Mutational analysis of a nanobody designed against a Prochlorococcus dehydratase

The target is 4a-hydroxytetrahydrobiopterin dehydratase from Prochlorococcus, with the sequence: MEGWRQKKRPECLEKRFEFQSYEKNRDFLDALGEYCEKVNRFPDISFGKTYANITIRPEENNVKEEISNDDHDFASEIDFLNKQEEN

The starting binder is a nanobody, numbered sequentially along its chain: QVQLVESGGGLVQAGGSLRLSCAASGATDSLKLFTWFRQAPGKEREFVAAVLLRLNATTYLPSVKGRFTISRDNAKNTVYLQMSSLKPEDTAVYYCGGSKTFDGEEAEDIDYWGQGTQVTVSS

Computed backbone of the complex, before any changes:
């Protein structure tokens, strides 16, 4: 799970994805949208023409409000989507 | 055709807050992006914020990031701009825009425009 930064206050995982073109960024965001709808989980996303900044927060039912293995798995799936769009 | 109608503008003191609304009607299924632009007297329209509808992904003009929040309701036919910590430099006519494409940061990429709502921030 490379390039994700774990932060405190608030607790989250953050990663900036950068693309060589608008079309690559669009293709990634389209794939991410399809995946998020499938699993019914959406991260916080800010974007521009050639980048997406993704923030994963602990789920609302996490009583400790801490990053869990499920959050790391979600981040890894997002990384997988990005690697497919690079190819 | 899509029609966009802004509301919620007005006069507010510096440091205050306003919430703008943009109601969309018509053939809205084709829209991928809602935007807010603003135009101060003697200046060109300036991008303020956008939301990509599928993901709720957002982007902001750097000078308003942290002060303004774009959002939409569950029906996705109404978009909001919550403005806080307002400054006199935020004074402008605010326009809602709708785009059929992902790229909405440039005015020429906007397919539908509202008529605008005036925001005036007094010092």
């Amino acid at each position: 799970m490379e390039g994700w930064r774990q932060k405190k206050r608030p607790e989250c995982l953050e990663k900036r994805f950068e693309f060589q073109s608008y079309e690559k960024n669009r293709d990634f965001l389209d794939a991410l949208g399809e995946y998020c709808e499938k699993v019914n989980r959406f991260p916080d996303i800010s974007f521009g023409k050639t980048y997406a900044n993704i923030t994963i927060r602990p789920e609302e039912n996490n009583v400790k409000e801490e990053i869990s293995n499920d959050d790391h798995d979600f981040a890894s799936e997002i990384d997988f989507l990005n690697k497919q769009e690079e190819n | 055709q899509v029609q966009l109608v802004e509301s919620g503008g007005g006069l507010v003191q510096a440091g205050g807050s306003l919430r703008l609304s943009c109601a969309a009607s018509g053939a809205t299924d084709s829209l991928k992006l809602f935007t807010w632009f603003r135009q101060a007297p003697g200046k060109e329209r300036e991008f303020v914020a956008a939301v990509l509808l599928r993901l709720n992904a957002t982007t902001y003009l750097p000078s308003v990031k942290g002060r303004f929040t774009i959002s939409r309701d569950n029906a996705k036919n109404t978009v909001y701009l919550q403005m806080s910590s307002l400054k006199p430099e935020d004074t402008a006519v605010y326009y809602c825009g709708g785009s059929k494409t992902f790229d909405g940061e440039e005015a020429e990429d906007i397919d539908y425009w509202g008529q605008g709502t005036q925001v005036t921030v007094s010092s």

All structures and outcomes described here are computed predictions, and none has been measured in an experiment.

The first candidate, L52V+R54V, is predicted to impair binding severely. In the binder's CDR2, L52 rests against target F47, while R54 lies along target helix residues G33, E34 and E37 and forms a salt bridge with E37. The variant has no reliable bound pose. Valine shortens both side chains and removes the charge at 54, so either mutation could be responsible. The starting sequence remains the working design.

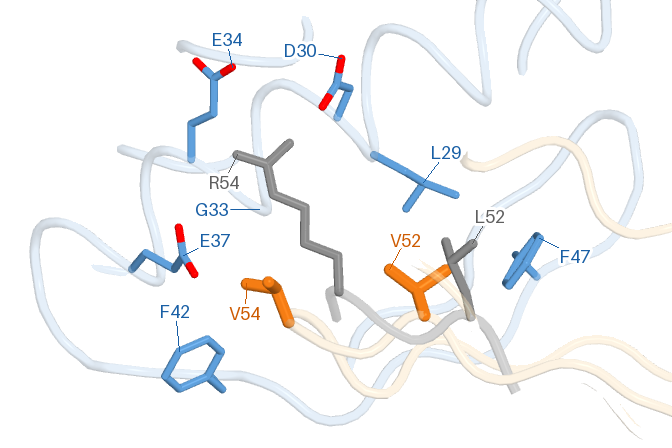
L52V+R54V, with old side chains in gray, new ones in orange and target residues, including G33, E34, E37 and F47, in blue. Here and below, any dashes link polar atoms that lie close in one sampled model; the description keeps to bonds found in a majority of the models.

With L33G+F102Y, predicted affinity falls. Binder L33 in CDR1 only grazes target F47, whereas F102 in CDR3 sits among target Y22, R26, L29 and F47. The variant cannot be placed with confidence and is dropped. Glycine may loosen CDR1, or the added hydroxyl may fit poorly.

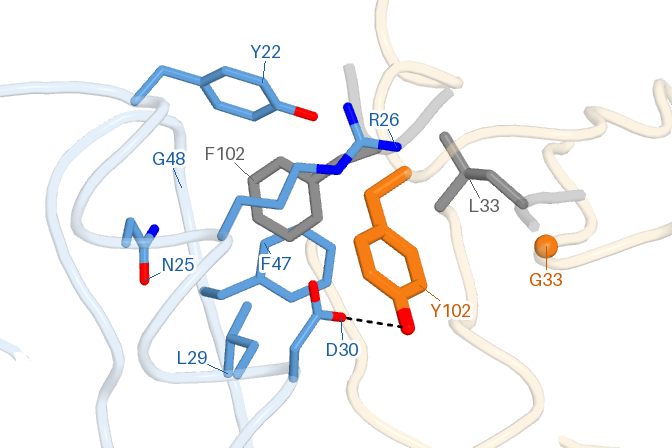
L33G+F102Y near target Y22, R26, L29 and F47.

A57K makes the modelled interface deteriorate sharply. The methyl group of binder A57 in CDR2 lies against I45 and F47 of a target strand, and no dependable pose survives its replacement. The site probably has little room for a long side chain, particularly a charged one.

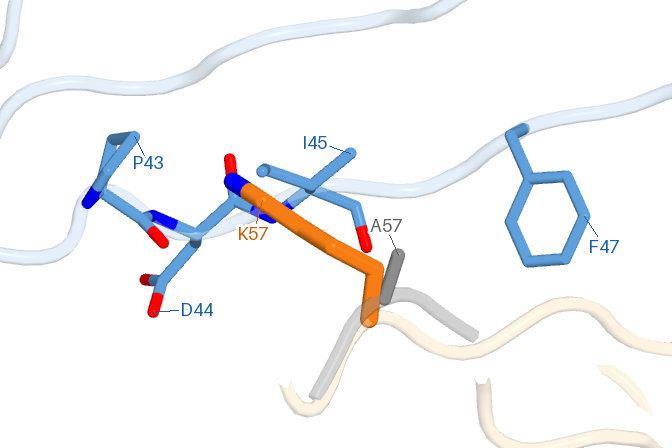
A57K, laid onto the working design's pose, beside target I45 and F47.

L55K+D103L is predicted to impair binding greatly. Binder L55 nestles between the target's helix (L29, L32, G33) and strand (I45), while binder D103 touches target Y22 and makes a backbone hydrogen bond to it. No convincing complex emerges. Placing a charge in the nonpolar site of L55 is a plausible cause, although D103L may contribute.

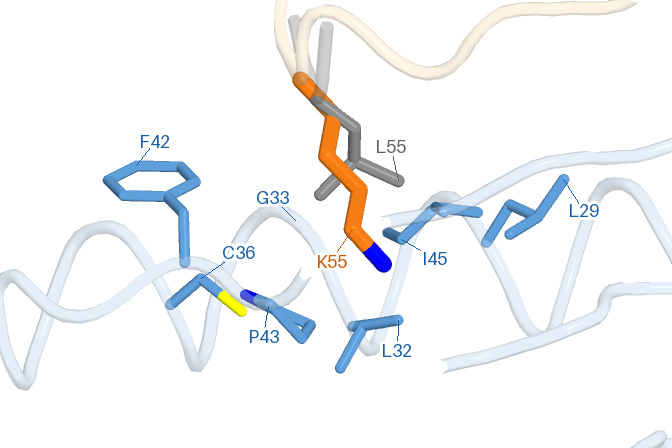
L55K, superimposed on the working design's pose, among target L29, L32, G33 and I45.

Predicted affinity falls steeply for L33V+L55Y. Binder L33 has little target contact to lose, but tyrosine puts a rigid ring where L55 fits between helix and strand. Crowding is a reasonable inference, though the pose is uncertain and neither mutation is tested alone.

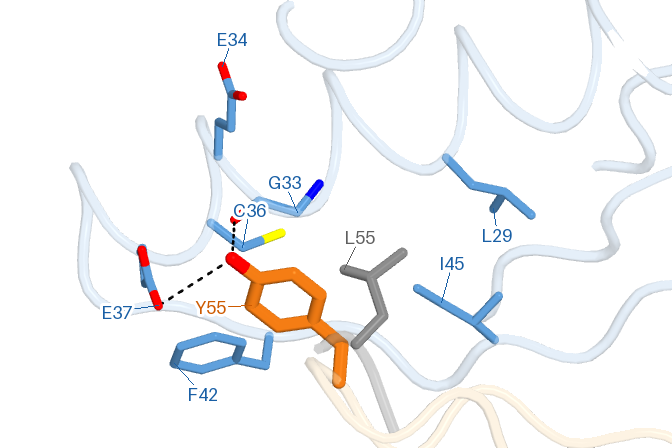
L55Y with target L29, G33, C36 and I45.

T58Y leaves predicted affinity essentially unchanged. Binder T58 in CDR2 hydrogen-bonds through its backbone to the backbone of target I45 and F47. Tyrosine preserves this pairing and adds packing against target I45 and S46 without evident benefit, suggesting that the main chain does the work here. The mutation is not carried forward.

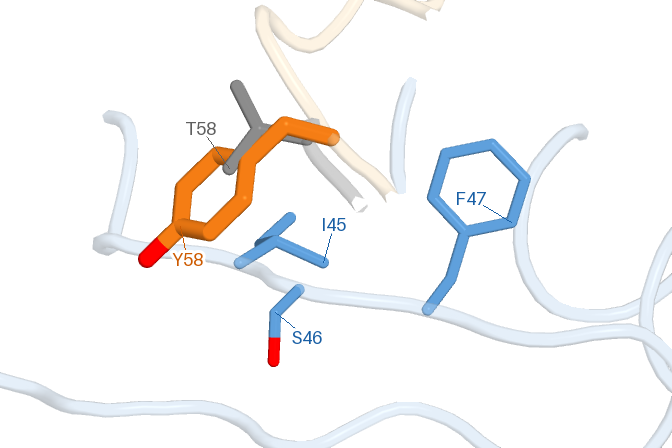
T58Y alongside target I45, S46 and F47.

With F102P, the modelled interface is about as favorable as before. Binder F102 contacts target Y22, R26, L29 and F47, whereas proline merely brushes Y22 and R26. A new salt bridge between binder E105 and target R26 may compensate. The aromatic ring thus appears dispensable, but the working design stays the same.

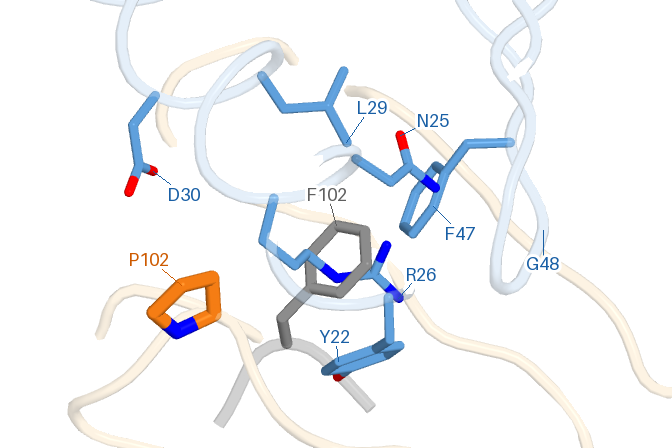
F102P facing target Y22, R26, L29 and F47.

L55W+A57Y is predicted to impair binding severely. Both original binder residues lean on target I45, with L55 also reaching the helix and A57 reaching F47. The variant finds no reliable pose, plausibly because one or both large rings hold CDR2 away from the target strand.

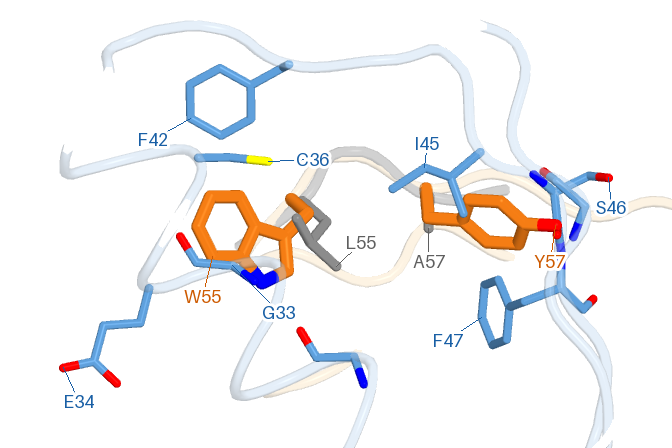
L55W+A57Y, laid onto the working design's pose, with target L29, G33, I45 and F47.

For L33P+L52F, the modelled interface deteriorates greatly. Binder L52 packs against target F47, which binder L33 only skims, and their replacement leaves the binding mode unresolved. Proline could distort CDR1 and phenylalanine could crowd the target, but these effects cannot be separated.

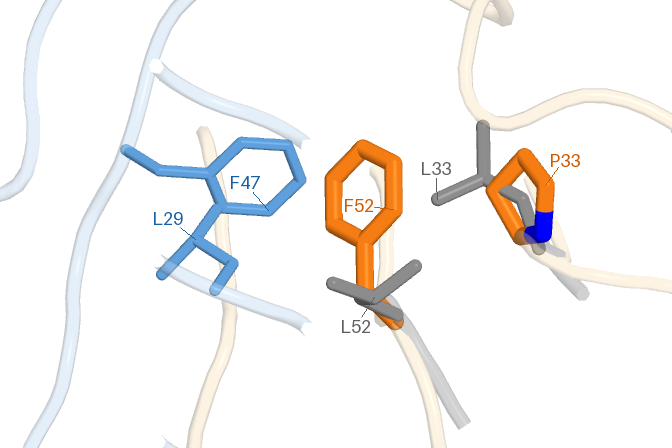
L33P+L52F, superimposed on the working design's pose, near target L29 and F47.

F34M+F102V is predicted to improve binding. Binder position 34 in CDR1 makes no persistent target contact before or after. At 102, valine gives up target Y22, L29 and F47, lies against R26 and D30, and forms a backbone hydrogen bond to R26. Elsewhere, binder K32 and R54 gain salt bridges to target D30, and binder L52 reaches target L29. Removing the ring may let the loops settle against the helix, although F34M could act indirectly. This candidate becomes the working design.

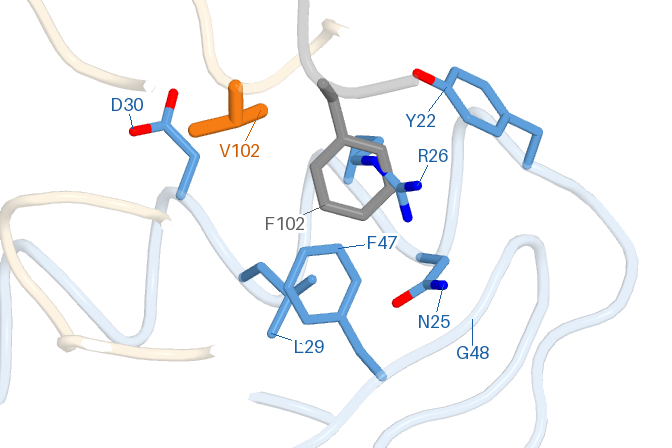
F102V with target Y22, R26, L29, D30 and F47.

Predicted affinity falls sharply with T59F. Binder T59 in CDR2 both touches target F47 and hydrogen-bonds to its backbone. Phenylalanine is much larger and has no hydroxyl, either of which could explain why no trustworthy pose is found.

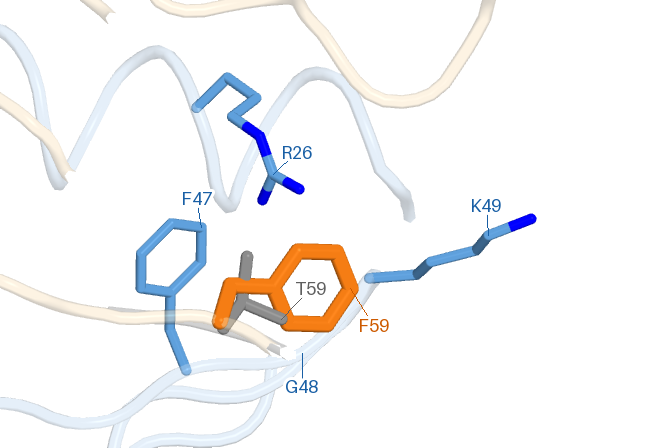
T59F, laid onto the working design's pose, beside target F47, G48 and K49.

L52V alone is predicted to impair binding greatly. Valine keeps the contact with target F47 but no longer reaches L29. Binder R54 and V102 also lose their hold on target D30, and binder D103 exchanges its hydrogen bond to target Y22 for a salt bridge with R26. Leucine's reach seems to support the surrounding interface, and L52 is retained.

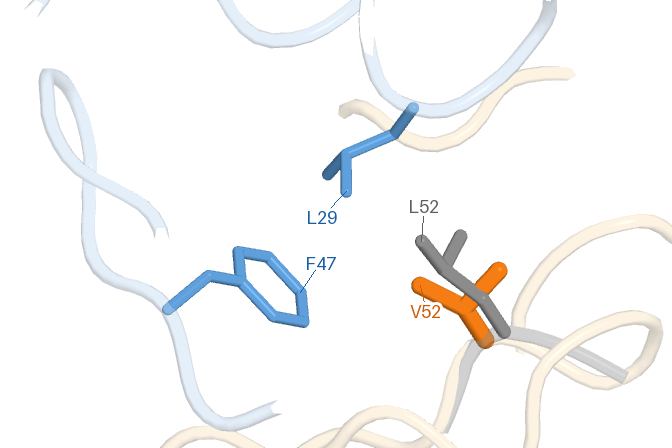
L52V next to target L29 and F47.

With L33I, predicted affinity rises. Neither leucine nor isoleucine at this CDR1 position steadily touches the target in the current background, and the salt bridge from binder R54 to target D30 is lost. The contacts do not explain the gain. L33I joins F34M+F102V in the working design.

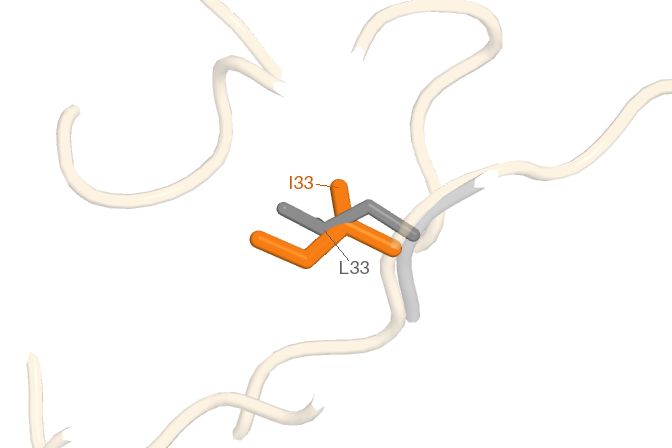
L33I, with no target residue close enough to be drawn.

N56L+T58I makes the modelled interface deteriorate severely. Binder position 56 still only brushes target I45, and I58 keeps the backbone pairing with target I45 and F47 while adding contact with S46. Farther away, binder V102 loses its backbone hydrogen bond to target R26. These modest shifts hardly account for so large an effect, and both mutations are discarded.

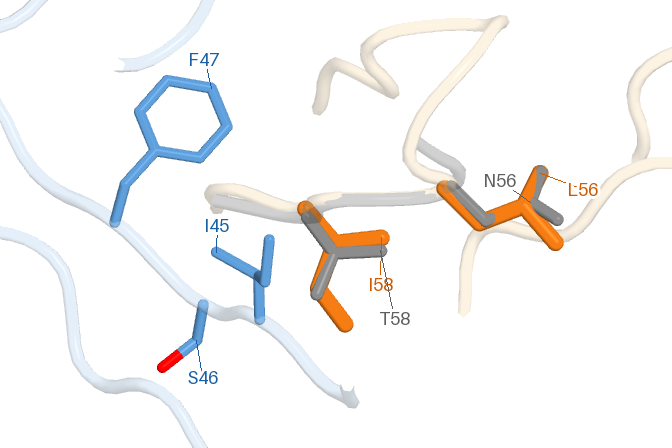
N56L+T58I along target I45, S46 and F47.

A57I is predicted to impair binding strongly. Isoleucine is nonpolar like the target I45 and F47 that alanine touches, yet the variant has no dependable pose. Taken with A57K, this points to size as the likely constraint.

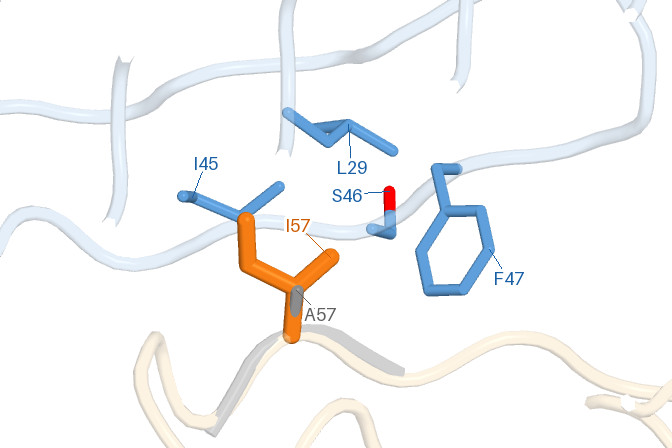
A57I, superimposed on the working design's pose, near target L29, I45 and F47.

T58Y, now in the updated background, leaves predicted affinity about level. The backbone bonds to target I45 and F47 persist, and binder R54 regains its salt bridge with target D30 without a net benefit. The working design keeps threonine.

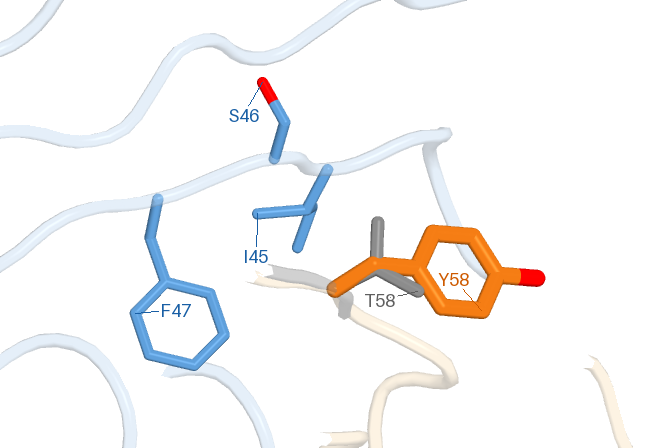
T58Y beside target I45, S46 and F47.

With V102L, the modelled interface improves, and the mutation is kept. Like valine, leucine lies against target R26 and D30 and makes the backbone hydrogen bond to R26. Target D30 switches its salt bridge from binder K32 to R54. The longer aliphatic chain may fit the helix surface more closely, though the similar contacts leave this uncertain.

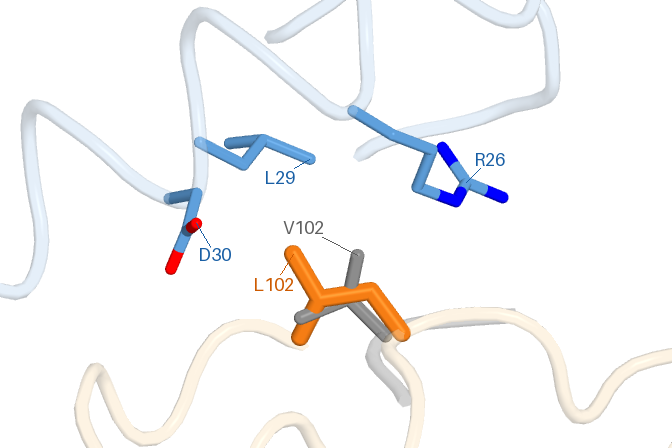
V102L with target R26, L29 and D30.

The best design overall carries L33I+F34M+F102L and has a confidently modelled interface, with predicted binding far better than that of the starting nanobody. Its sequence is: QVQLVESGGGLVQAGGSLRLSCAASGATDSLKIMTWFRQAPGKEREFVAAVLLRLNATTYLPSVKGRFTISRDNAKNTVYLQMSSLKPEDTAVYYCGGSKTLDGEEAEDIDYWGQGTQVTVSS

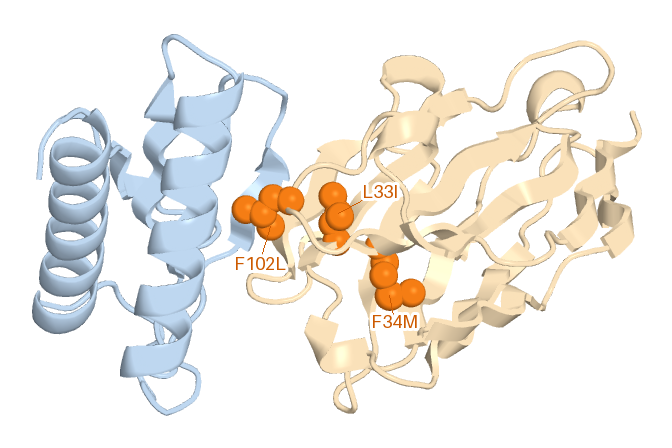
The whole final complex, with the target in pale blue, the binder in pale orange and side chains that differ from the start as orange spheres.

The predictions favor a binder whose CDR2 pairs with the target strand at I45 and F47 and covers the nonpolar surface between that strand and the helix. Leucine is preferred at binder 52, spanning target L29 and F47, and at 55, against target L29, L32, G33, C36 and I45, although 55 is only ever mutated alongside another position. Binder 57 is best kept as small as alanine. Position 58 bonds through its backbone and tolerates tyrosine, while 59 suits a compact, hydrogen-bonding threonine.

Around this core, the favored design uses complementary charges, pairing binder R54 with target D30 and E37, binder E105 with target R26 and K49, and binder E106 with target K49. Binder D103 adds a hydrogen bond to target Y22. The predictions also prefer leucine at binder 102, against target R26 and D30, and isoleucine at 33, which has no steady target contact. They argue against shortening L52, enlarging A57 or placing a bulky ring at 59, and more tentatively against charged or aromatic side chains at 55.